Antibody Fv variants against Bacillus YojE

The target is YojE from Bacillus, possibly a single domain of it: MADELELFQAYKTLWKNRTMEGEGREALHQAVDDELNDLGTHPRLRKTKHEKYYQSIRRIVNSQLESEMKLKLIECHTERLELLTNEESRE

The starting antibody Fv is: VH: QVQLVQSGAEVKKPGASVKVSCKAFGYKFIYQAIHWVRQAPGQGLEWVGWIDPYNGNTNYAQKFQGRVTMTRDTSISTAYMELSRLRSDDTAVYYCARQHPSIFGFNIWGQGTMVTVSS VL: DIQMTQSPSSVSASVGDRVTIACRASESISLAVNWYQQRPGKAPQLLIYAASNLRSGVPSRFSGSGSGTDFTLTINSLQPEDFATYYCQQAKLDTDTFGGGTKLEIK

Predicted starting complex, target first:
């Protein structure tokens, strides 16, 4: 959908030196999941997904994005955190 | 159910190579480091190295530098460990294990693969 | 590489006994020690992480302590199912090293 394309483009603006593949909702979800799992960091140094969530929310809040777009990104990160936490608790 | 399933036992001659597979089920393979640990008969655990399935980066124990190669195929959620120039003292059970994301211990282990190196 | 020296190499004890297993790192590793139990013919299982935290489902008779270079695993009321070999593991940064193991034999 057009809103999902705009949302992923907004997400990309939070980062200065990252190349992100794909478009739309699946690409956004994958990028947020990778961020929350701290996949860009050495596995032994990775922060918890809750610590990453806190950092991500701060990044969004402090960005130059419009308030509606900030809300949508915060909602996305929150939904992905809940999903990832539920999956991990079943392990 | 989260599990790691390894390939079957191997019998090799000195000087050969062996490649052991470790297939992941029940979780997203790229999210957790995969470690390899071996155990010679009657002996203790020996860490071999790890691979980050996300980007393919590896780190090997100094003892195995130059003889071990760890790879993965993300399309089939499988990690591999290849050990070359085999010697009789490489006879061991080889385990793969998943590093837990929050506590960094090895919380899920494969069943082990016996590799026997004999003349 | 960090060496982990584990003692004793074996211990024989009775049901109900308290058993303590020691592990010493060749350099400070803060709290980065894990403990594993391995039953004969089975893969190891994580018992304790970060020196003192029990993995979910591990009986409370197991405990870990220590910091820096000296660490212990204690079993406070030995049960028949505790017959196994126990390993410490340093988990500081890029490398892992296991201790030599302690074989616990039940009388």
């Amino acid at each position: 959908m057009a809103d999902e394309l705009e949302l992923f483009q907004a997400y990309k603006t939070l980062w200065k030196n990252r190349t992100m593949e794909g478009e739309g909702r699946e690409a956004l979800h994958q990028a947020v999941d990778d961020e929350l799992n701290d996949l860009g960091t050495h596995p032994r140094l990775r922060k918890t997904k809750h610590e990453k969530y806190y950092q991500s929310i701060r990044r969004i809040v402090n960005s130059q994005l419009e308030s509606e777009m900030k809300l949508k990104l915060i909602e996305c990160h929150t939904e992905r955190l809940e999903l990832l936490t539920n999956e991990e608790s079943r392990e | 159910q989260v599990q790691l399933v390894q390939s079957g036992a191997e019998v090799k001659k000195p000087g050969a190579s062996v490649k052991v597979s470790c297939k992941a089920f029940g979780y997203k393979f790229i999210y957790q480091a995969i470690h390899w640990v071996r155990q010679a008969p009657g002996q203790g655990l020996e860490w071999v190295g790890w691979i980050d399935p996300y980007n393919g980066n590896t780190n090997y124990a100094q003892k195995f530098q130059g003889r071990v190669t760890m790879t993965r195929d993300t399309s089939i959620s499988t990690a591999y460990m290849e050990l070359s120039r085999l010697r009789s003292d490489d006879t061991a059970v080889y385990y793969c294990a998943r590093q837990h994301p929050s506590i960094f211990g090895f919380n899920i282990w494969g069943q082990g693969t016996m590799v026997t190196v004999s003349s | 590489d960090i060496q982990m020296t584990q003692s004793p190499s074996s211990v024989s004890a009775s049901v109900g006994d308290r058993v303590t297993i020691a592990c010493r790192a060749s350099e400070s590793i803060s709290l980065a020690v894990n403990w594993y139990q391995q039953r004969p013919g089975k893969a190891p299982q994580l018992l304790i992480y970060a020196a003192s935290n029990l993995r979910s489902g591990v009986p409370s008779r197991f405990s870990g302590s220590g910091s820096g270079t000296d660490f212990t695993l204690t079993i406070n009321s030995l049960q028949p199912e505790d017959f196994a070999t126990y390993y410490c593991q340093q988990a500081k940064l890029d490398t892992d090293t296991f201790g030599g193991g302690t074989k616990l034999e039940i009388k």

The site centers on YojE His42, Pro43, Arg44 and Arg46, with Asn37, Leu39 and several acidic residues around them. Antibody residues carry a VH or VL label, and numbering is sequential along each chain. Structures and binding effects alike are computed, so they are plausible estimates and not measurements. Each step mutates the best design so far, called the reference, and is compared with it.

Step 1 puts tyrosine in place of VH Gln99 and alanine in place of VH Gly105, and ranks far worse. In CDR-H3, the glutamine hydrogen-bonds to YojE Arg44 and the Pro43 backbone, while the glycine has no stable contact. The variant cannot be placed reliably, so crowding by the ring is only an inference.

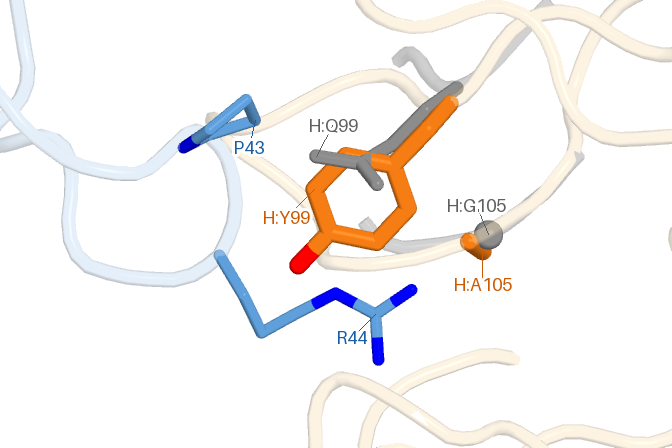
Tyrosine at VH 99 and alanine at VH 105 are overlaid on the reference pose near YojE Pro43 and Arg44, with old side chains gray, new ones orange and target residues blue. Each close-up shows one of several predicted models, with close polar atoms joined by dashes; a bond that most other predictions lack is treated as absent in the text.

With tryptophan in place of VH Gln99 and serine in place of VL Asp94, step 2 is predicted to bind far more weakly. Both original residues make hydrogen bonds, the CDR-L3 aspartate to YojE His42. The new contacts are uncertain, and either loss could matter.

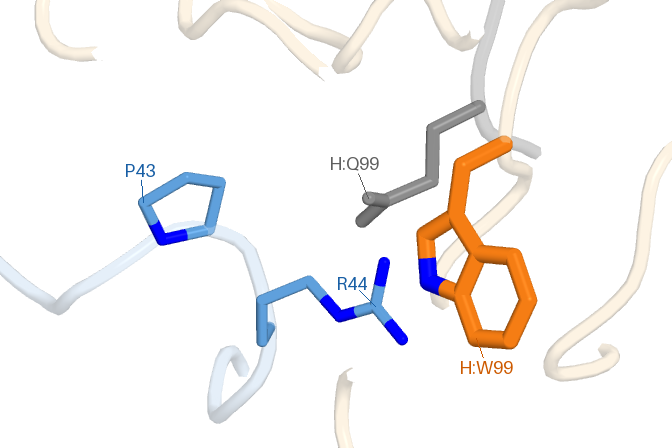
Tryptophan at VH 99 is shown with YojE Pro43 and Arg44.

In step 3, valine in place of VH Ile30 and tryptophan in place of VH Asp52 make the modelled interaction much weaker. The isoleucine only grazes the target, but the CDR-H2 aspartate rests on YojE Pro43 and forms a salt bridge with Arg46. No dependable pose emerges; trading that charge for a large ring is the likelier cause.

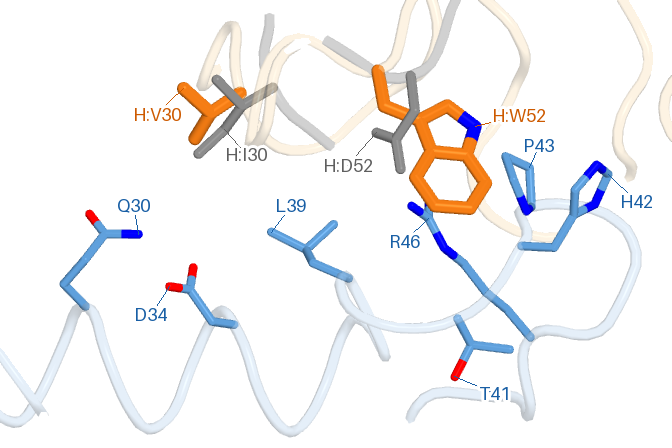
Valine at VH 30 and tryptophan at VH 52 appear with YojE Leu39, Pro43 and Arg46.

Step 4, with glutamine in place of VH Asp52 and valine in place of VL Ala91, ranks worse. Glutamine is polar but cannot form the salt bridge to YojE Arg46. The CDR-L3 alanine bonds to YojE Arg44 through its backbone, which a branched side chain might displace, although the new arrangement is unresolved.

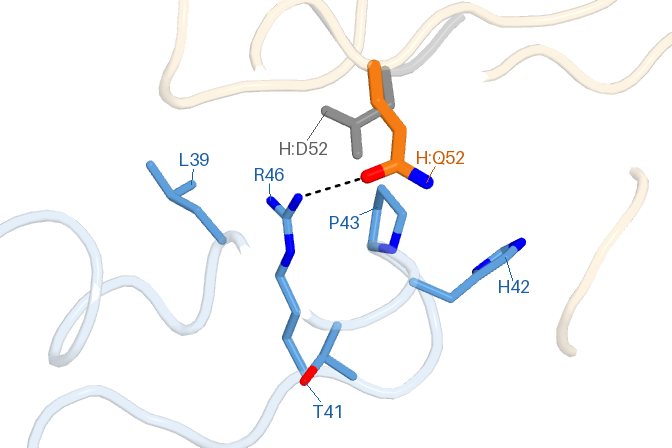
Glutamine at VH 52 is shown with YojE Pro43 and Arg46.

Tyrosine in place of VH Asp52 and glutamate in place of VH Pro101, in step 5, are computed to be highly unfavorable. The partner of YojE Arg46 is again removed, and an acid replaces a proline that brushes YojE Glu88. Repulsion there is possible, but no reliable pose confirms it.

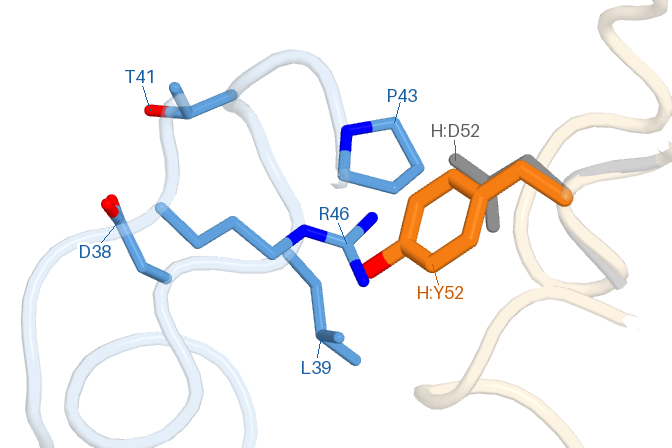
Tyrosine at VH 52 is overlaid on the reference pose near YojE Pro43 and Arg46.

Step 6 puts leucine in place of VH Ala33 and lysine in place of VL Ala91, and is predicted to diminish binding. The two alanines meet YojE Pro43 and Arg44, respectively. The variant's placement is uncertain, but leucine may crowd the proline and lysine may repel the arginine.

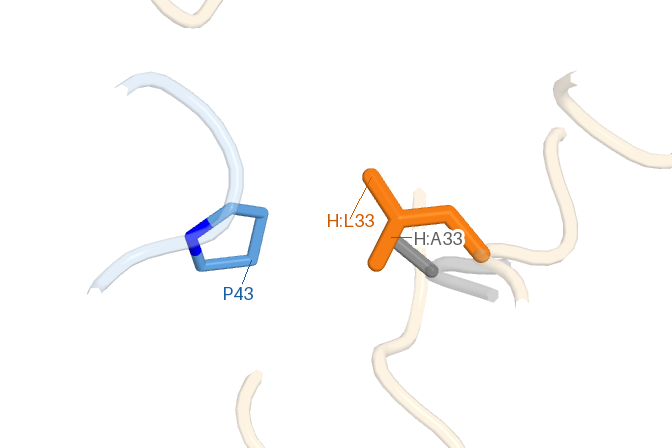
Leucine at VH 33 appears with YojE Pro43.

The modelled interaction gets weaker in step 7, with methionine in place of VH Tyr54 and tryptophan in place of VH Phe104. The original rings lie against YojE Leu39 and Arg44, respectively. Both replacements could in principle pack too, and without a trustworthy pose the contacts do not explain the decline.

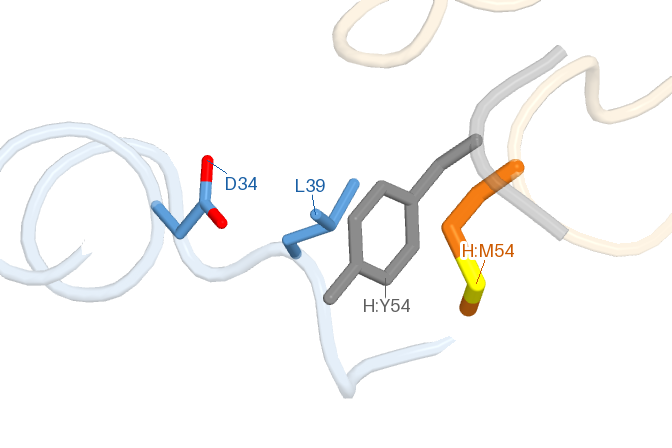
Methionine at VH 54 is shown with YojE Asp34 and Leu39.

Step 8 has leucine in place of VH Gln99 and serine in place of VL Thr95, and ranks worse. The threonine has no lasting contact, whereas leucine cannot reproduce the glutamine's hydrogen bonds to YojE Pro43 and Arg44. That loss is the more plausible cause, though the new contacts are unknown.

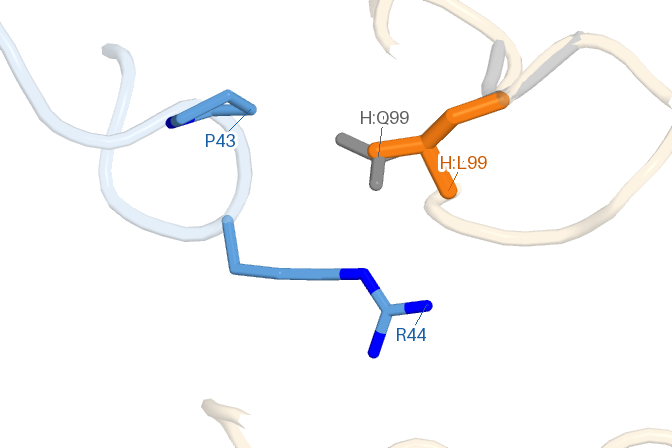
Leucine at VH 99 appears with YojE Pro43 and Arg44.

With glutamine in place of both VL Leu93 and VL Asp96, step 9 is predicted to bind more weakly. The leucine only skims YojE Arg44, while the aspartate forms a salt bridge with it. The pose is unsettled, but neutralizing the arginine's partner probably carries a cost.

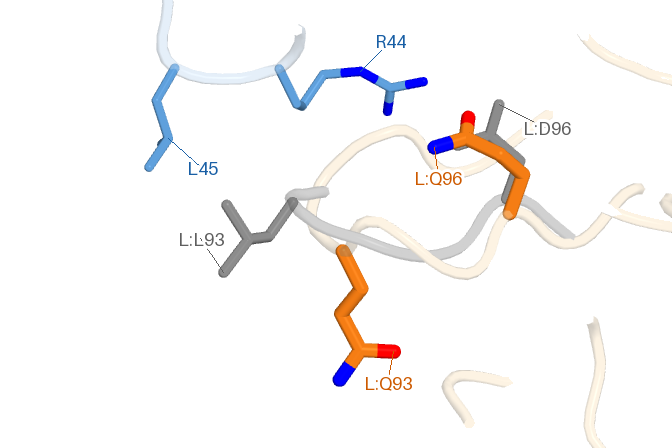
Glutamines at VL 93 and 96 are overlaid on the reference pose near YojE Arg44 and Leu45.

In step 10, leucine in place of VH Gln99 and tryptophan in place of VL Ala91 are computed to be unfavorable. Both original residues hydrogen-bond to YojE Arg44. Hydrophobic bulk may suit this charged group poorly, although no clear structure shows how.

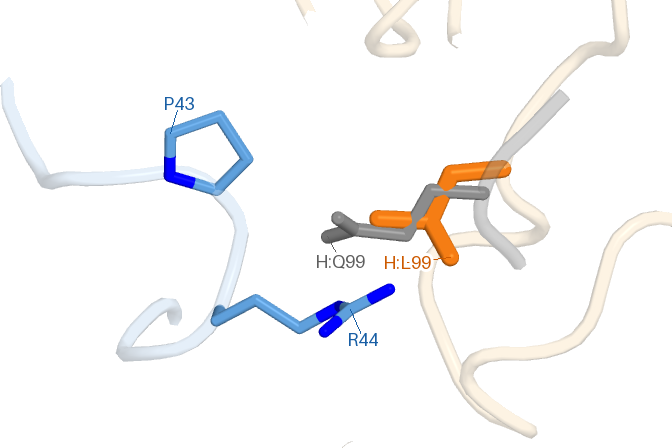
Leucine at VH 99 is drawn beside YojE Pro43 and Arg44.

Step 11 puts valine in place of VL Ala91 and glycine in place of VL Leu93, and ranks worse, leaving the starting design as the reference. Branching and added flexibility could disturb the CDR-L3 backbone that bonds to YojE Arg44. The variant's geometry is too uncertain to tell.

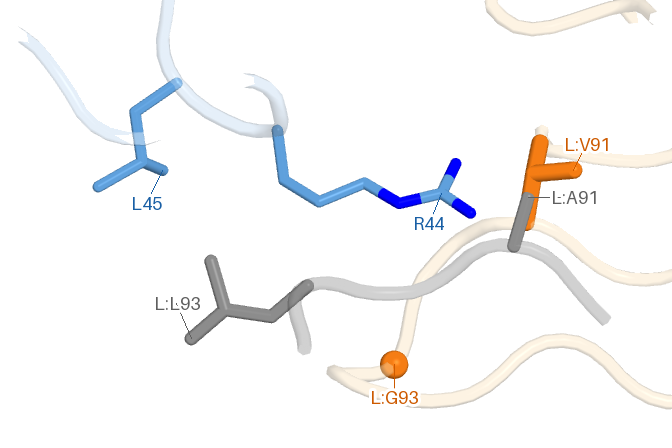
Valine at VL 91 and glycine at VL 93 appear with YojE Arg44 and Leu45.

Step 12 puts histidine in place of VH Tyr31 and aspartate in place of VH Gln99, and is predicted to bind more tightly, becoming the reference. The aspartate exchanges the glutamine's hydrogen bonds for a salt bridge with YojE Arg44, which now has an acidic partner on each chain. In CDR-H1, where tyrosine lay against YojE Asn37 and Leu39, histidine keeps the Leu39 contact, hydrogen-bonds to Asn37 and bonds to Arg46 through its own backbone.

Elsewhere, VH Tyr54 gains packing and a hydrogen bond with YojE Asp34, and VH Tyr27 meets YojE Glu91, which loses its salbridge partner VH Arg98. Charge pairing at YojE Arg44 is an appealing explanation, but this step does not separate the mutations.

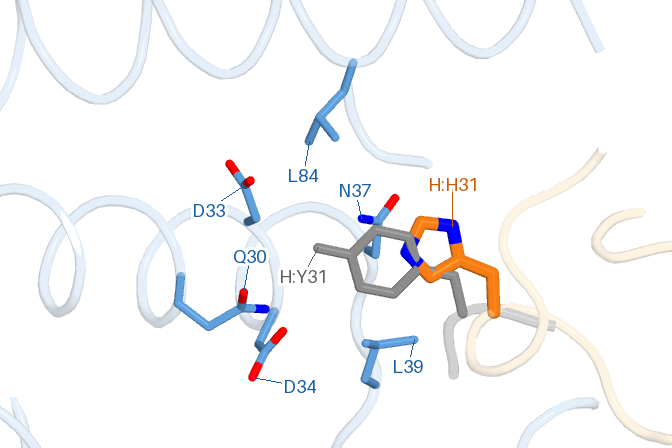
Histidine at VH 31 is shown with YojE Asn37, Leu39 and Leu84.

With leucine in place of VH Asp99 and isoleucine in place of VL Ala91, step 13 ranks far worse. The alanine now has only marginal contact with YojE Arg44, but the aspartate supplies a salt bridge that leucine cannot. Its removal probably matters, though no firm pose results.

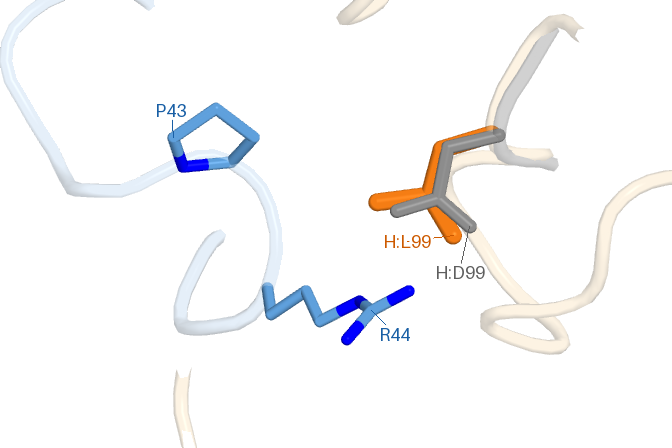
Leucine at VH 99 is overlaid on the reference pose near YojE Pro43 and Arg44.

In step 14, arginine in place of VH Tyr54 and tryptophan in place of VL Gln89 leave predicted binding about the same, and the reference stands. The arginine gives up YojE Asp34, keeps packing on Leu39 and bonds to its backbone, but sits near the like charge of Arg46. The tryptophan grazes YojE Arg44, where glutamine had no stable contact. A backbone bond to that arginine shifts from VL Leu93 to VL Lys92, and VH Tyr27 leaves YojE Glu91. Gains and losses appear to cancel.

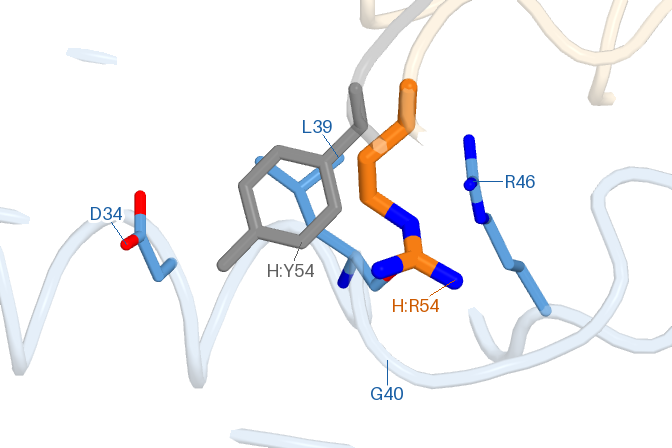
Arginine at VH 54 appears with YojE Asp34, Leu39 and Arg46.

Methionine in place of VH Tyr54 and lysine in place of VL Asp96 make the modelled interaction much weaker in step 15. Methionine lacks the hydroxyl suited to bonding with YojE Asp34, and lysine reverses a charge paired with Arg44. Repulsion is a reasonable inference, although the new contacts cannot be assigned.

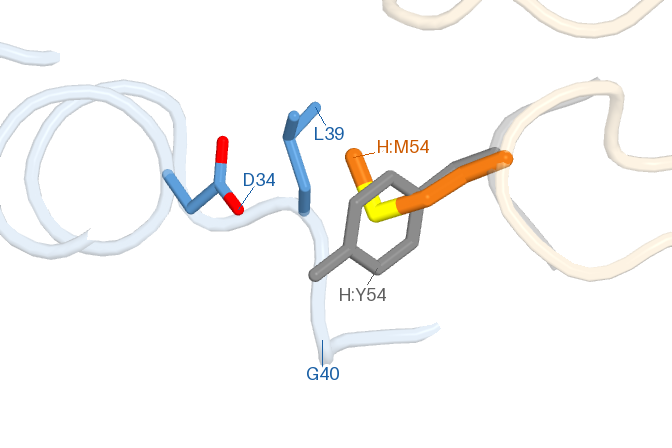
Methionine at VH 54 is overlaid on the reference pose near YojE Asp34 and Leu39.

Step 16, with threonine in place of VH Lys28 and tyrosine in place of VH His31, is predicted to boost binding, and both mutations carry forward. Threonine gives up the lysine's salt bridge to YojE Glu87 and hardly reaches it. The restored tyrosine keeps the histidine's contacts and adds packing against YojE Asn37 and Leu84. VH Arg98 regains its salt bridge to YojE Glu91, while VH Tyr54 loses YojE Asp34. The larger ring may help offset the losses, but its share is not isolated.

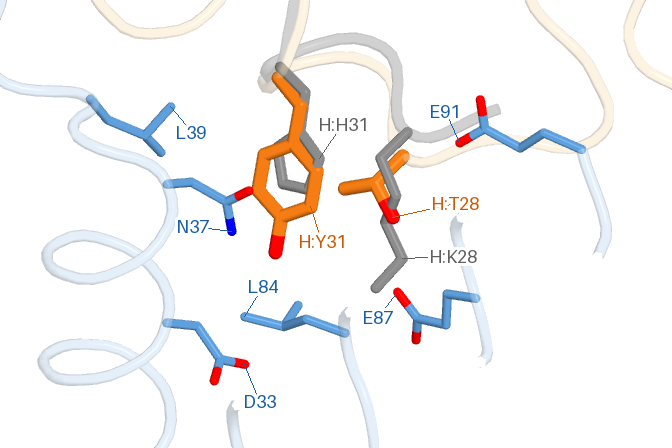
Threonine at VH 28 and tyrosine at VH 31 are shown with YojE Asn37, Leu39, Leu84 and Glu87.

Valine in place of VH Ile30 and arginine in place of VL Asp94, in step 17, are computed to be unfavorable and are not kept. The shorter valine retains little of the isoleucine's packing against YojE Leu39. The arginine loses the aspartate's hydrogen bond to YojE His42 and finds no steady partner. Either loss could account for the result.

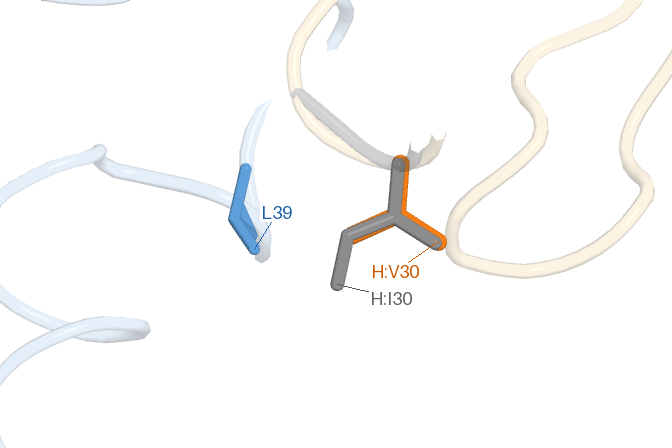
Valine at VH 30 appears with YojE Leu39.

Step 18 puts serine in place of VH Pro101 and lysine in place of VH Phe104, and ranks better, becoming the reference. Where proline only brushed YojE Pro43, serine lies against Arg46. Lysine preserves the ring's packing on YojE Arg44, presumably through its long hydrocarbon stem, and adds a hydrogen bond to the Arg46 backbone. VH His100 gains a hydrogen bond to YojE Glu88 and VL Asp94 packs against YojE His42, while VH Ile30 loses its packing on YojE Leu39 and VH Tyr31 its bond to YojE Asn37. Together the mutations seem to engage CDR-H3 more fully.

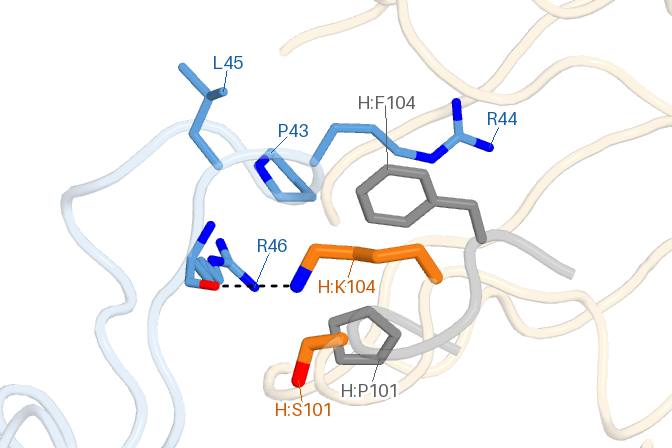
Serine at VH 101 and lysine at VH 104 are shown with YojE Pro43, Arg44 and Arg46.

This variant is the best overall and ranks far better than the start, with moderate confidence in its predicted interface. It differs by VH Thr28, Asp99, Ser101 and Lys104, with VL unchanged: VH: QVQLVQSGAEVKKPGASVKVSCKAFGYTFIYQAIHWVRQAPGQGLEWVGWIDPYNGNTNYAQKFQGRVTMTRDTSISTAYMELSRLRSDDTAVYYCARDHSSIKGFNIWGQGTMVTVSS VL: DIQMTQSPSSVSASVGDRVTIACRASESISLAVNWYQQRPGKAPQLLIYAASNLRSGVPSRFSGSGSGTDFTLTINSLQPEDFATYYCQQAKLDTDTFGGGTKLEIK

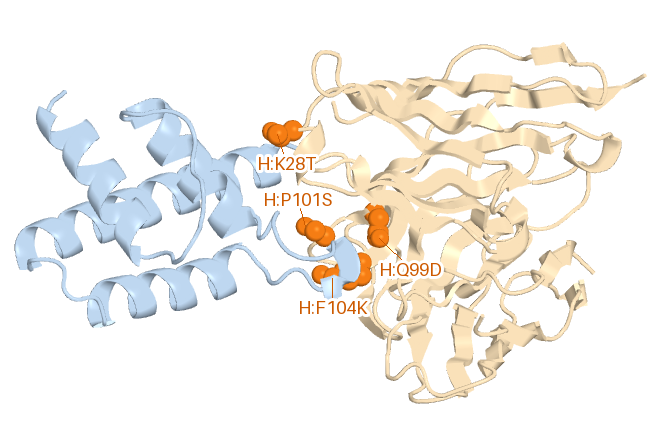
The final complex has YojE in pale blue and the Fv in pale orange, with side chains that differ from the start as orange spheres.

The predictions favor acidic partners for YojE's arginines: VH Asp99 and VL Asp96 for Arg44, and VH Asp52 for Arg46. Around these, they favor a small VH Ala33 and aromatic VH Trp50 against YojE Pro43, VH Tyr31 across YojE Asn37, Leu39 and Leu84, and VL Asp94 at YojE His42. VH Ser101 and Lys104 are favored as a pair, and VL Ala91 and Leu93 offer backbone bonds to YojE Arg44. VH Tyr54 covers YojE Leu39, while VH Arg98 and His100 meet YojE Glu91 and Glu88. Because mutations come in pairs, individual preferences remain inferences, but the predictions consistently disfavor variants that remove or reverse the interface acids, put leucine or an aromatic ring at VH 99, or enlarge VL 91.